Nanobody substitutions against MazF

The target is the growth inhibitor MazF from Euryarchaeota, possibly a single domain of it, and the binder is a nanobody.

Target sequence: MRRSRGDIWFVDLADARGHEQSGLRPAVVLAVSHGGMTIVVPLTTTPAAFSFPHTHGIERSSQNGLSSNSAALVFQIVALSQDRFVRKIGRCSVEDMEAIRVLLKDLLLLE

Starting design: QVQLVESGGGLVQPGRSLRLSCAASGYNIEYGVAAWYRQAPGKQRELVASIFEDGGTRYADSVKGRFTISRDNGKNTVYLQMNSLKPEDTAVYYCNVAGGDYWGQGTQVTVSS

Here is the predicted structure of the unmutated complex.
């Protein structure tokens, strides 16, 4: 299956280090690059994450396929190879994608 | 508050079978994704099998046809049935649930003659 901006996929983050998100978890696709690398923001349900700077709460819905309300950890944006994408579960809403975009602009000091 | 207890590992001869269990408390495994990972000495942890809310399953190529992931919602337990075991399957096996948020402590599987 092809990956598109706004997709939510389960991704395999087996070898995370430190405070990086690990395991088989959902992530929001932000960009698909030429050559198969895909930029994502991982999600977590850890309660403390909802309070961190540069996180955005996403409510579960039938459209996004999330089992639980989740926090998008914008500061953990990462590029992944296509072999890490396990299963598409839905699509992020326009509103949630815009919220993520705004946080990313702030984090990276973009105009 | 979430606890995951893996069990069922051990030392077995090649060609034999084992069934791993991951019993959860503090989290209902009916909701969300469960996965088994494994890590051999000196190697990176690798995804072995996953089971999704709708019952769909995925397997690493190295274990397809030999391993089966399942769950019993009544017992709040995820299983990995491992048949036709090979020395290459020797590893610590970990369960990973709640969309990646929780890991078990691991159970050792050793396949050796």
């Amino acid at each position: 299956m092809r990956r598109s901006r706004g997709d939510i996929w389960f991704v395999d983050l087996a070898d995370a280090r430190g405070h990086e998100q690990s395991g088989l978890r959902p992530a929001v696709v932000l960009a698909v690059s030429h050559g198969g690398m895909t930029i994502v923001v991982p999600l977590t349900t850890t309660p403390a994450a909802f309070s961190f700077p540069h996180t955005h709460g996403i409510e579960r819905s039938s459209q996004n396929g999330l089992s639980s309300n989740s926090a998008a950890l914008v500061f953990q944006i990462v590029a992944l190879s296509q072999d890490r994408f396990v299963r598409k579960i839905g699509r992020c809403s326009v509103e949630d994608m815009e919220a993520i975009r705004v946080l990313l602009k702030d984090l990276l000091l973009l105009e | 508050q979430v606890q995951l207890v893996e069990s069922g590992g051990g030392l077995v001869q090649p060609g034999r079978s084992l069934r791993l269990s991951c019993a959860a408390s503090g989290y209902n495994i009916e909701y969300g994704v469960a996965a088994w990972y494994r890590q051999a000495p000196g190697k990176q942890r690798e995804l072995v099998a996953s089971i999704f809310e709708d019952g769909g399953t995925r397997y690493a190529d190295s274990v397809k046809g030999r391993f089966t992931i399942s769950r019993d919602n009544g017992k709040n337990t995820v299983y990995l049935q491992m048949n036709s075991l090979k020395p290459e399957d020797t590893a610590v096996y970990y369960c990973n649930v709640a969309g990646g948020d929780y890991w078990g402590q691991g159970t050792q599987v050793t396949v050796s003659s």

Every structure here, and every verdict on whether binding rises, falls or holds, comes from computation rather than measurement. Numbering is sequential along each chain.

The starting design lies across target strands and neighbouring loops. Binder Val33 and Phe52 pack on target Phe10, while framework Tyr37, Leu47 and Trp103 cover target Asp12, Ala14, Ser22 and Gly23. Binder Tyr37, Asn96 and Gly100 hydrogen-bond to the target's Leu24 backbone. Binder Asp54 and Asp101 form salt bridges with target Arg87 and Arg25, respectively. This design is the first incumbent, the best so far, on which each step builds.

Step 1. The substitutions are p.Phe52Val and p.Asn96Asp. In CDR2, Phe52 packs on target Phe10, Val86 and Arg87; in CDR3, Asn96 bonds to the target's Leu24 backbone. Against the target, this form is predicted to perform far worse than the incumbent. No reliable pose emerges. Losing an aromatic ring or a hydrogen-bond donor could each be responsible.

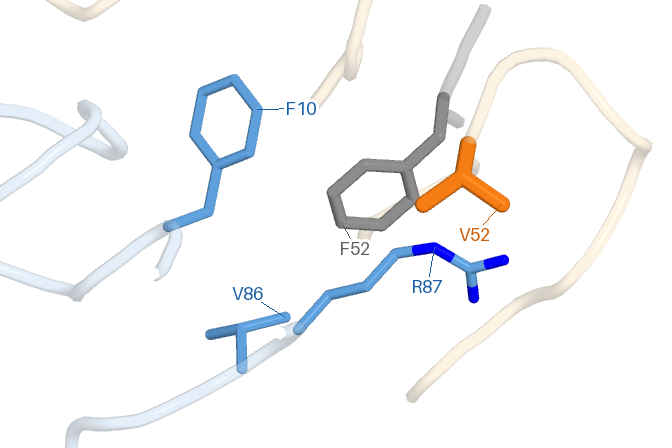
p.Phe52Val by target Phe10, Val86 and Arg87, with the old side chain gray, the new one orange and target residues blue. Each close-up shows one of several predicted models, with close polar atoms joined by dashes; only those that persist from model to model count as bonds in the text.

Step 2. p.Gly32Arg alters a CDR1 residue that grazes target Ser67, and p.Asp54Tyr replaces the CDR2 partner of target Arg87. In brief, the prediction is much worse. The complex cannot be modelled confidently. Tyrosine cannot form the salt bridge, and arginine may crowd a position suited to glycine.

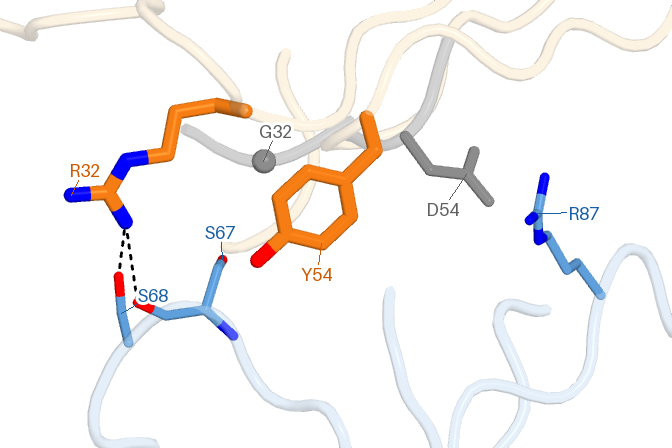
p.Gly32Arg and p.Asp54Tyr with target Ser67, Ser68 and Arg87.

Step 3. p.Arg58Leu changes a CDR2 residue that packs on target Val86 and bonds to its backbone; p.Ala98Gly changes a CDR3 residue that brushes target Thr45. The pair increases predicted affinity, and both are carried forward. Leu58 keeps the packing without the bond, and Gly98 still brushes Thr45. Binder Leu47 gains target Leu24, while Phe52 leaves Val86. Leucine may suit the nonpolar valine, though neither substitution is tested alone.

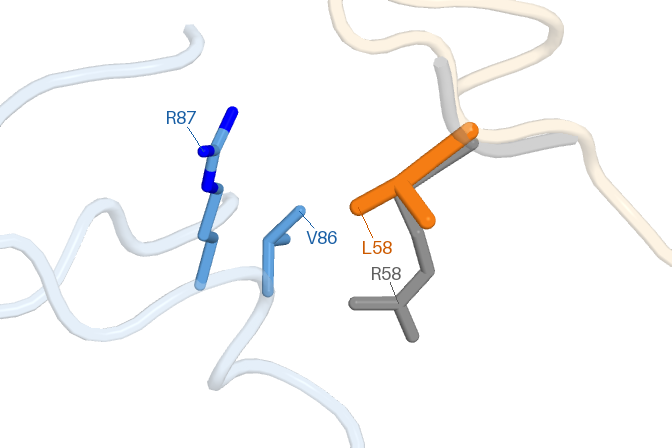
p.Arg58Leu with target Val86 and Arg87.

Step 4. p.Asn28Thr falls at a CDR1 position with no stable target contact, and p.Glu53Ile at a CDR2 position that skims target Ser67. This form is predicted to perform on a par with the incumbent, which stays. Thr28 remains uninvolved, Ile53 packs on Ser67, and the binder's Tyr31 backbone bonds to that serine. These peripheral contacts apparently add little.

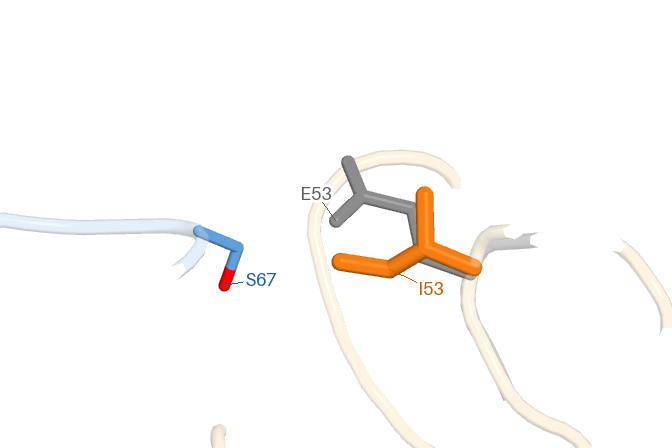
p.Glu53Ile beside target Ser67.

Step 5. p.Asn28Ile and p.Glu53Thr revisit the same positions, one free of steady contact and one skimming target Ser67. In a word, the prediction is neutral, and neither is kept. The new residues behave like the old. The Tyr31 bond to Ser67 reappears, while binder Leu47 loses target Leu24. Both positions seem tolerant.

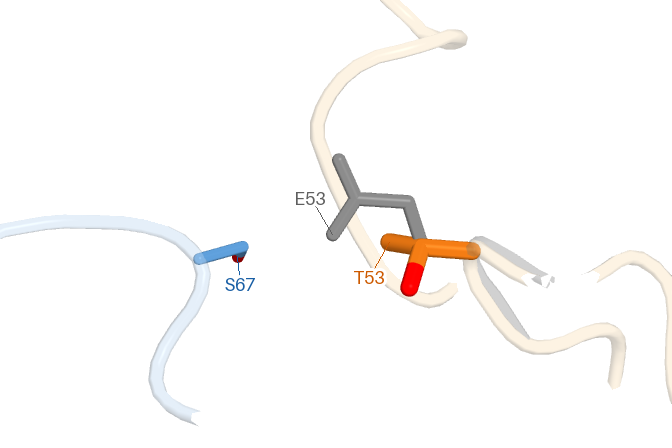
p.Glu53Thr beside target Ser67.

Step 6. p.Glu53His accompanies p.Asn96Leu, replacing the light touch on target Ser67 and the side chain bonded to target Leu24. The pair decreases predicted affinity. His53 packs on Ser67 and Tyr31 bonds to it, but Leu96 only grazes target Gly23 and Leu24. Binder Ala35 loses its packing on Leu24, and Tyr37 and Gly100 lose their bonds to it. Asn96 may help hold this network together.

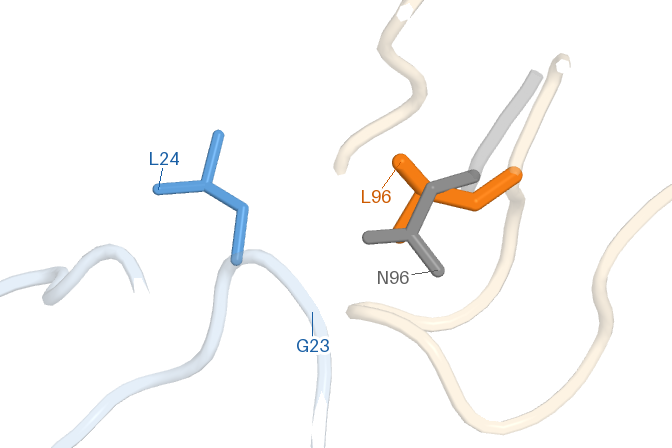
p.Asn96Leu with target Gly23 and Leu24.

Step 7. p.Gly99Tyr and p.Gly100Ser replace CDR3 glycines whose backbones bond to target Arg25; Gly100 also pairs with the target's Leu24 backbone. This form is expected to perform far worse than the incumbent. Tyr99 packs on target Phe10, Arg25, Pro26, Thr44 and Thr45, and the Arg25 bonds survive. However, Ser100 and binder Leu47 lose their hold on Leu24. The added packing may not repay a disturbed backbone pairing.

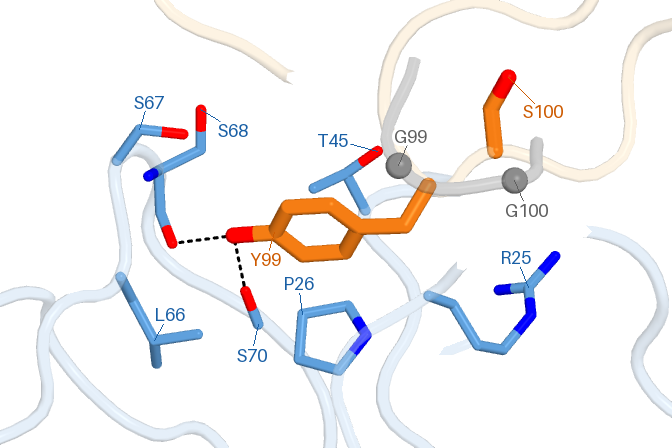
p.Gly99Tyr and p.Gly100Ser with target Arg25, Pro26, Thr45 and Ser67.

Step 8. p.Gly32Trp and p.Val33Phe enlarge CDR1, where Gly32 grazes target Ser67 and Val33 packs on target Phe10 and Leu24. Put briefly, the forecast is much worse. Trp32 packs on Ser67, and Phe33 keeps the valine's partners. The contacts do not explain the drop, though strain from the bulky rings is possible.

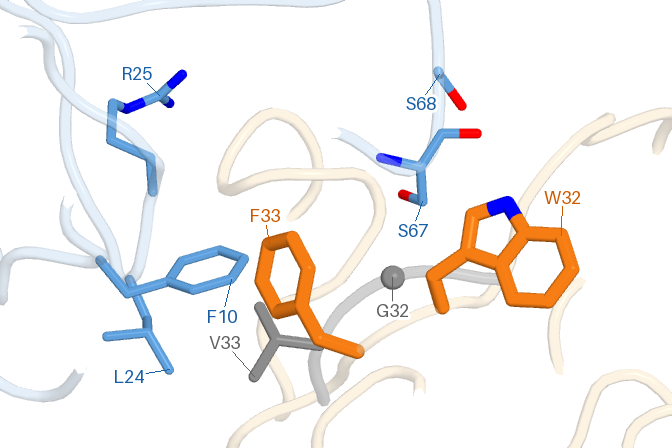
p.Gly32Trp and p.Val33Phe with target Phe10, Leu24 and Ser67.

Step 9. p.Val33Tyr changes the residue against target Phe10 and Leu24, and p.Asp54Tyr the one paired with target Arg87. Together they sharply decrease predicted affinity. No trustworthy pose is found, as in the earlier step with Tyr54. Crowding at position 33 may compound the loss of charge.

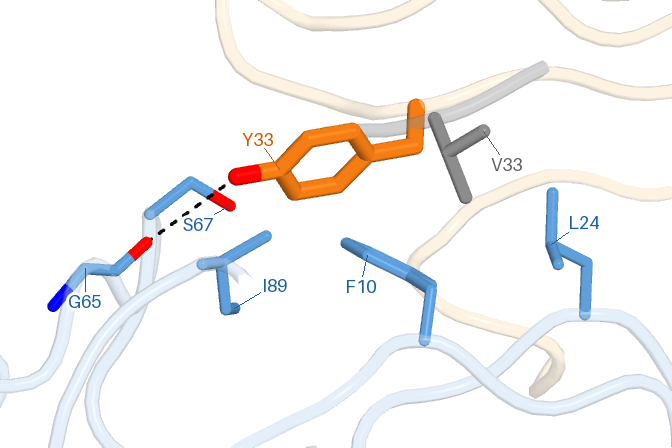
p.Val33Tyr with target Phe10, Leu24 and Ser67.

Step 10. p.Ser50Ala alters a CDR2 residue lightly touching target Leu24, while p.Asn96Ala replaces the amide bonded to its backbone. This form is predicted to perform worse than the incumbent. Ala50 keeps the light touch, but Ala96 makes no stable contact. Binder Phe52 gains Leu24, whereas Ala35, Leu47 and Gly100 lose their contacts with it. The echo of step 6 suggests Asn96 supports its neighbours.

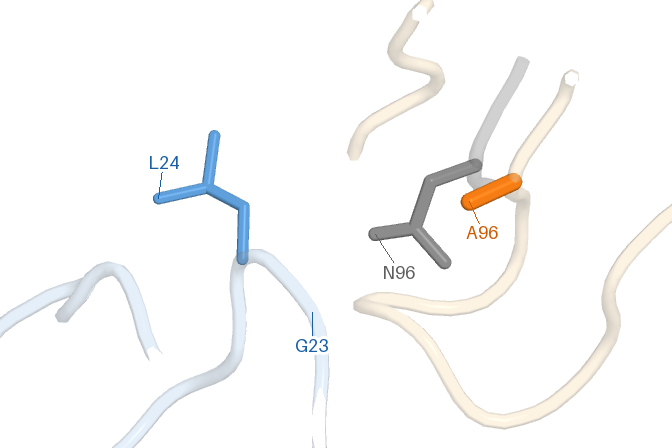
p.Asn96Ala with target Gly23 and Leu24.

Step 11. p.Val33Ser and p.Asp54Val change the residue packed on target Phe10 and Leu24 and the salt-bridge partner of target Arg87. The computed verdict is much worse. Ser33 packs only on Phe10, and Val54 scarcely reaches Arg87. Binder Phe52 gains Leu24 as Leu47 loses it. Reduced nonpolar packing and the missing charge probably both matter.

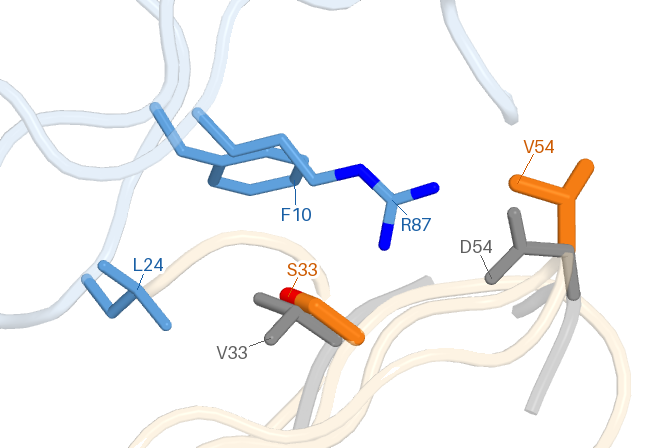
p.Val33Ser and p.Asp54Val with target Phe10, Leu24 and Arg87.

Step 12. p.Val33Ile lengthens the side chain on target Phe10 and Leu24, and p.Gly100Ser alters the residue bonded to target Leu24 and Arg25. The pair greatly decreases predicted affinity. Ile33 keeps only Phe10, and Ser100 only Arg25. Binder Leu47 also loses Leu24, and Asp101 loses its bonds to target Thr44 and the Thr45 backbone. Both Ser100 variants lack the Leu24 pairing, suggesting that it needs glycine.

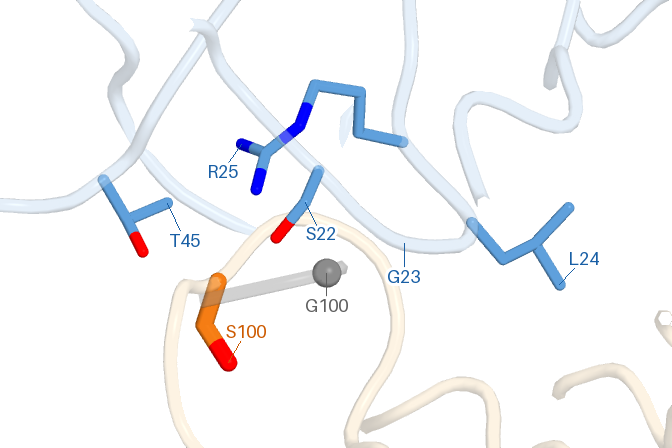
p.Gly100Ser with target Gly23, Leu24, Arg25 and Thr45.

Step 13. p.Ser50Tyr enlarges a residue brushing target Leu24. p.Asp101Asn neutralizes the CDR3 residue that forms a salt bridge with target Arg25 and bonds to Thr44 and Thr45. This form is predicted to perform far worse than the incumbent. Its placement is uncertain; either the ring's bulk or the lost charge could be the cause.

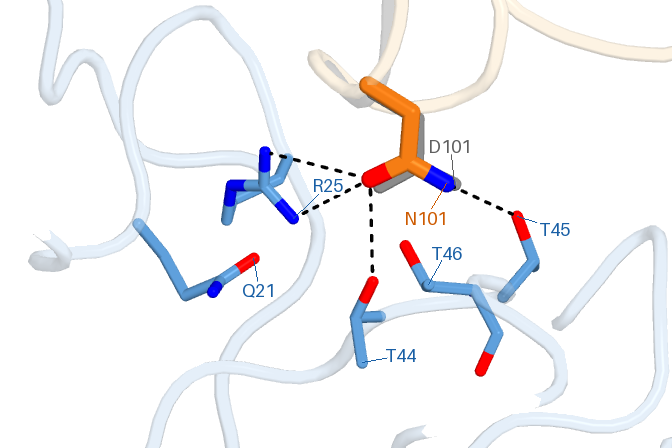
p.Asp101Asn with target Arg25, Thr44 and Thr45.

Step 14. p.Tyr31Asp changes a CDR1 residue without steady target contact, and p.Gly99Asn one whose backbone bonds to target Arg25. In a word, the prediction is better, and both enter the incumbent. The Asp31 backbone bonds to target Ser67. Asn99 gives up the Arg25 bond but packs on target Phe10 and Pro26 and also bonds to Ser67. A compact amide may suit this mixed surface, though the credit cannot be divided.

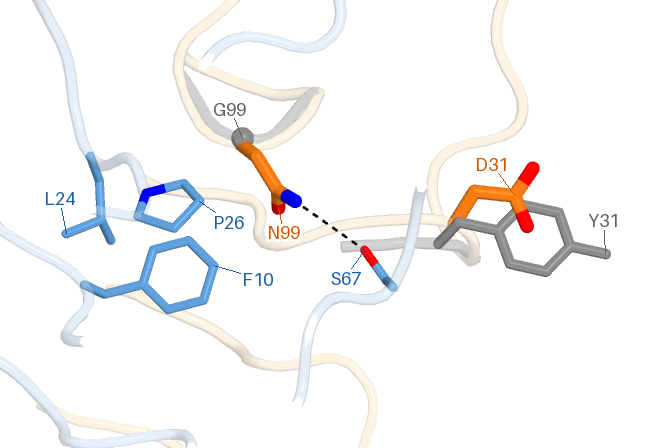
p.Gly99Asn and p.Tyr31Asp with target Phe10, Pro26 and Ser67.

Step 15. p.Asn96Gln extends the amide bonded to target Leu24, and p.Asp101Ser replaces the acid engaging target Arg25, Thr44 and Thr45. The pair lowers predicted affinity. Gln96 keeps its bond and packs on target Gly23 and Leu24. Ser101 still bonds to the threonines but lacks the salt bridge, a plausible cost. Binder Ala35 loses Leu24, and Asn99 and Trp103 lose their bonds to target Ser67 and Ser22, respectively.

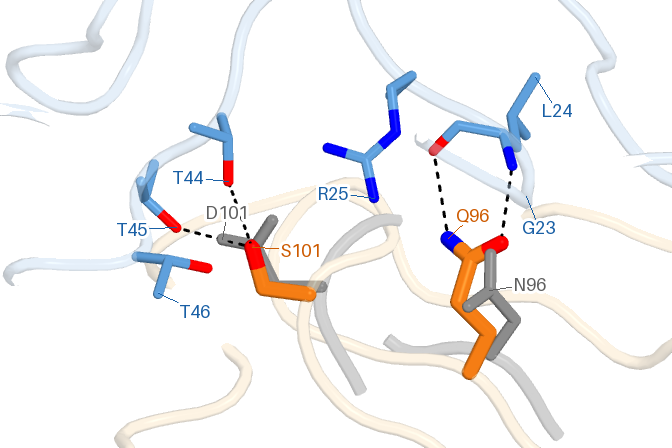
p.Asp101Ser and p.Asn96Gln with target Leu24, Arg25, Thr44 and Thr45.

Step 16. p.Phe52Leu and p.Glu53Asn alter CDR2, where Phe52 packs on target Phe10 and Arg87, and Glu53 now packs on target Ser67. This form is expected to perform worse than the incumbent. Leu52 keeps only Arg87, and Asn53 merely brushes target Gly65 and Ser67. Since position 53 has tolerated change, the lost aromatic contact is the likelier cause.

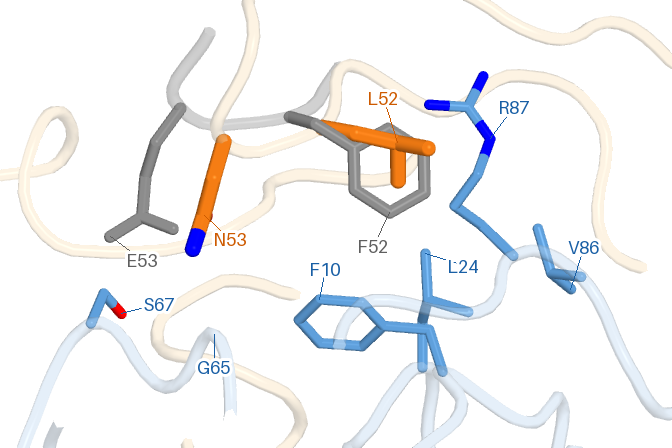
p.Phe52Leu and p.Glu53Asn with target Phe10, Ser67 and Arg87.

Step 17. p.Glu53Thr replaces the residue packed on target Ser67, and p.Gly56Tyr a CDR2 glycine that grazes target Arg87. In a word, the forecast is better, and both are kept. Thr53 touches Ser67 only lightly, while Tyr56 packs on Arg87. Aromatic rings often sit well against arginine, and Thr53 belonged to a neutral pair earlier, so Tyr56 is the likelier contributor, though it is not isolated.

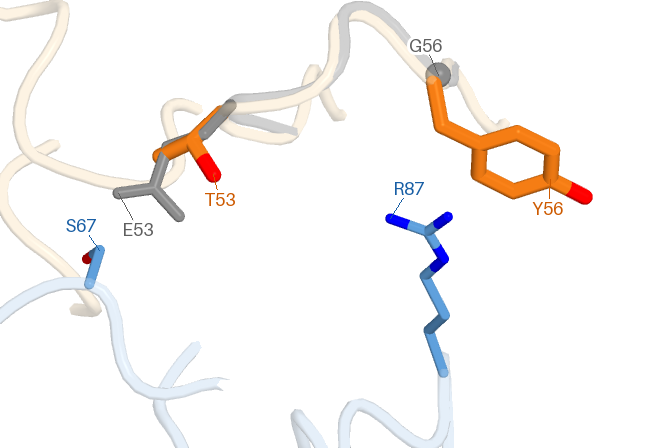
p.Glu53Thr and p.Gly56Tyr with target Ser67 and Arg87.

This last incumbent is the overall best, carrying p.Tyr31Asp, p.Glu53Thr, p.Gly56Tyr, p.Arg58Leu, p.Ala98Gly and p.Gly99Asn. Its interface is confidently modelled, and it is predicted to bind far better than the start.

Final design: QVQLVESGGGLVQPGRSLRLSCAASGYNIEDGVAAWYRQAPGKQRELVASIFTDGYTLYADSVKGRFTISRDNGKNTVYLQMNSLKPEDTAVYYCNVGNGDYWGQGTQVTVSS

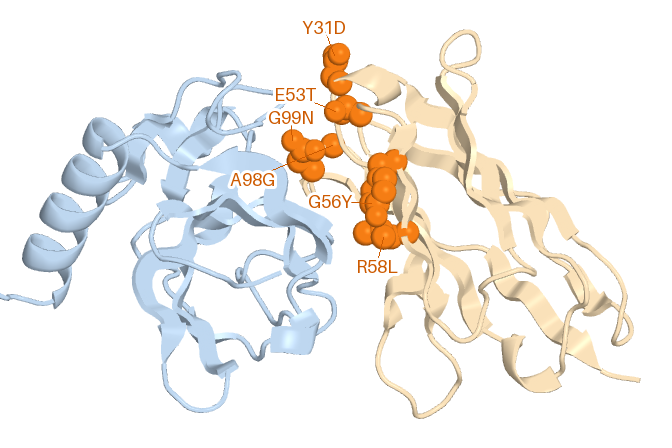
The final complex, with the target pale blue, the binder pale orange and side chains that differ from the start as orange spheres.

For this target, the predictions favor a preserved core, although paired substitutions make each assignment an inference. Target Phe10 and Leu24 appear to want a compact valine at binder position 33, with an aromatic ring at 52 beside Phe10. The Leu24 backbone is best served by binder Asn96 and Gly100, alongside framework Tyr37. Target Arg87 and Arg25 favor aspartates at binder 54 and 101.

Around that core, the predictions favor binder Tyr56 on target Arg87, Leu58 on Val86, and Asn99 between Phe10, Pro26 and Ser67, with Asp31 also bonding to Ser67. Binder positions 28 and 53 look permissive. The predictions argue against bulk at 32 or 50, resizing Val33, removing either bridging aspartate, and gaining packing at the expense of the bonds to the target's Leu24 backbone.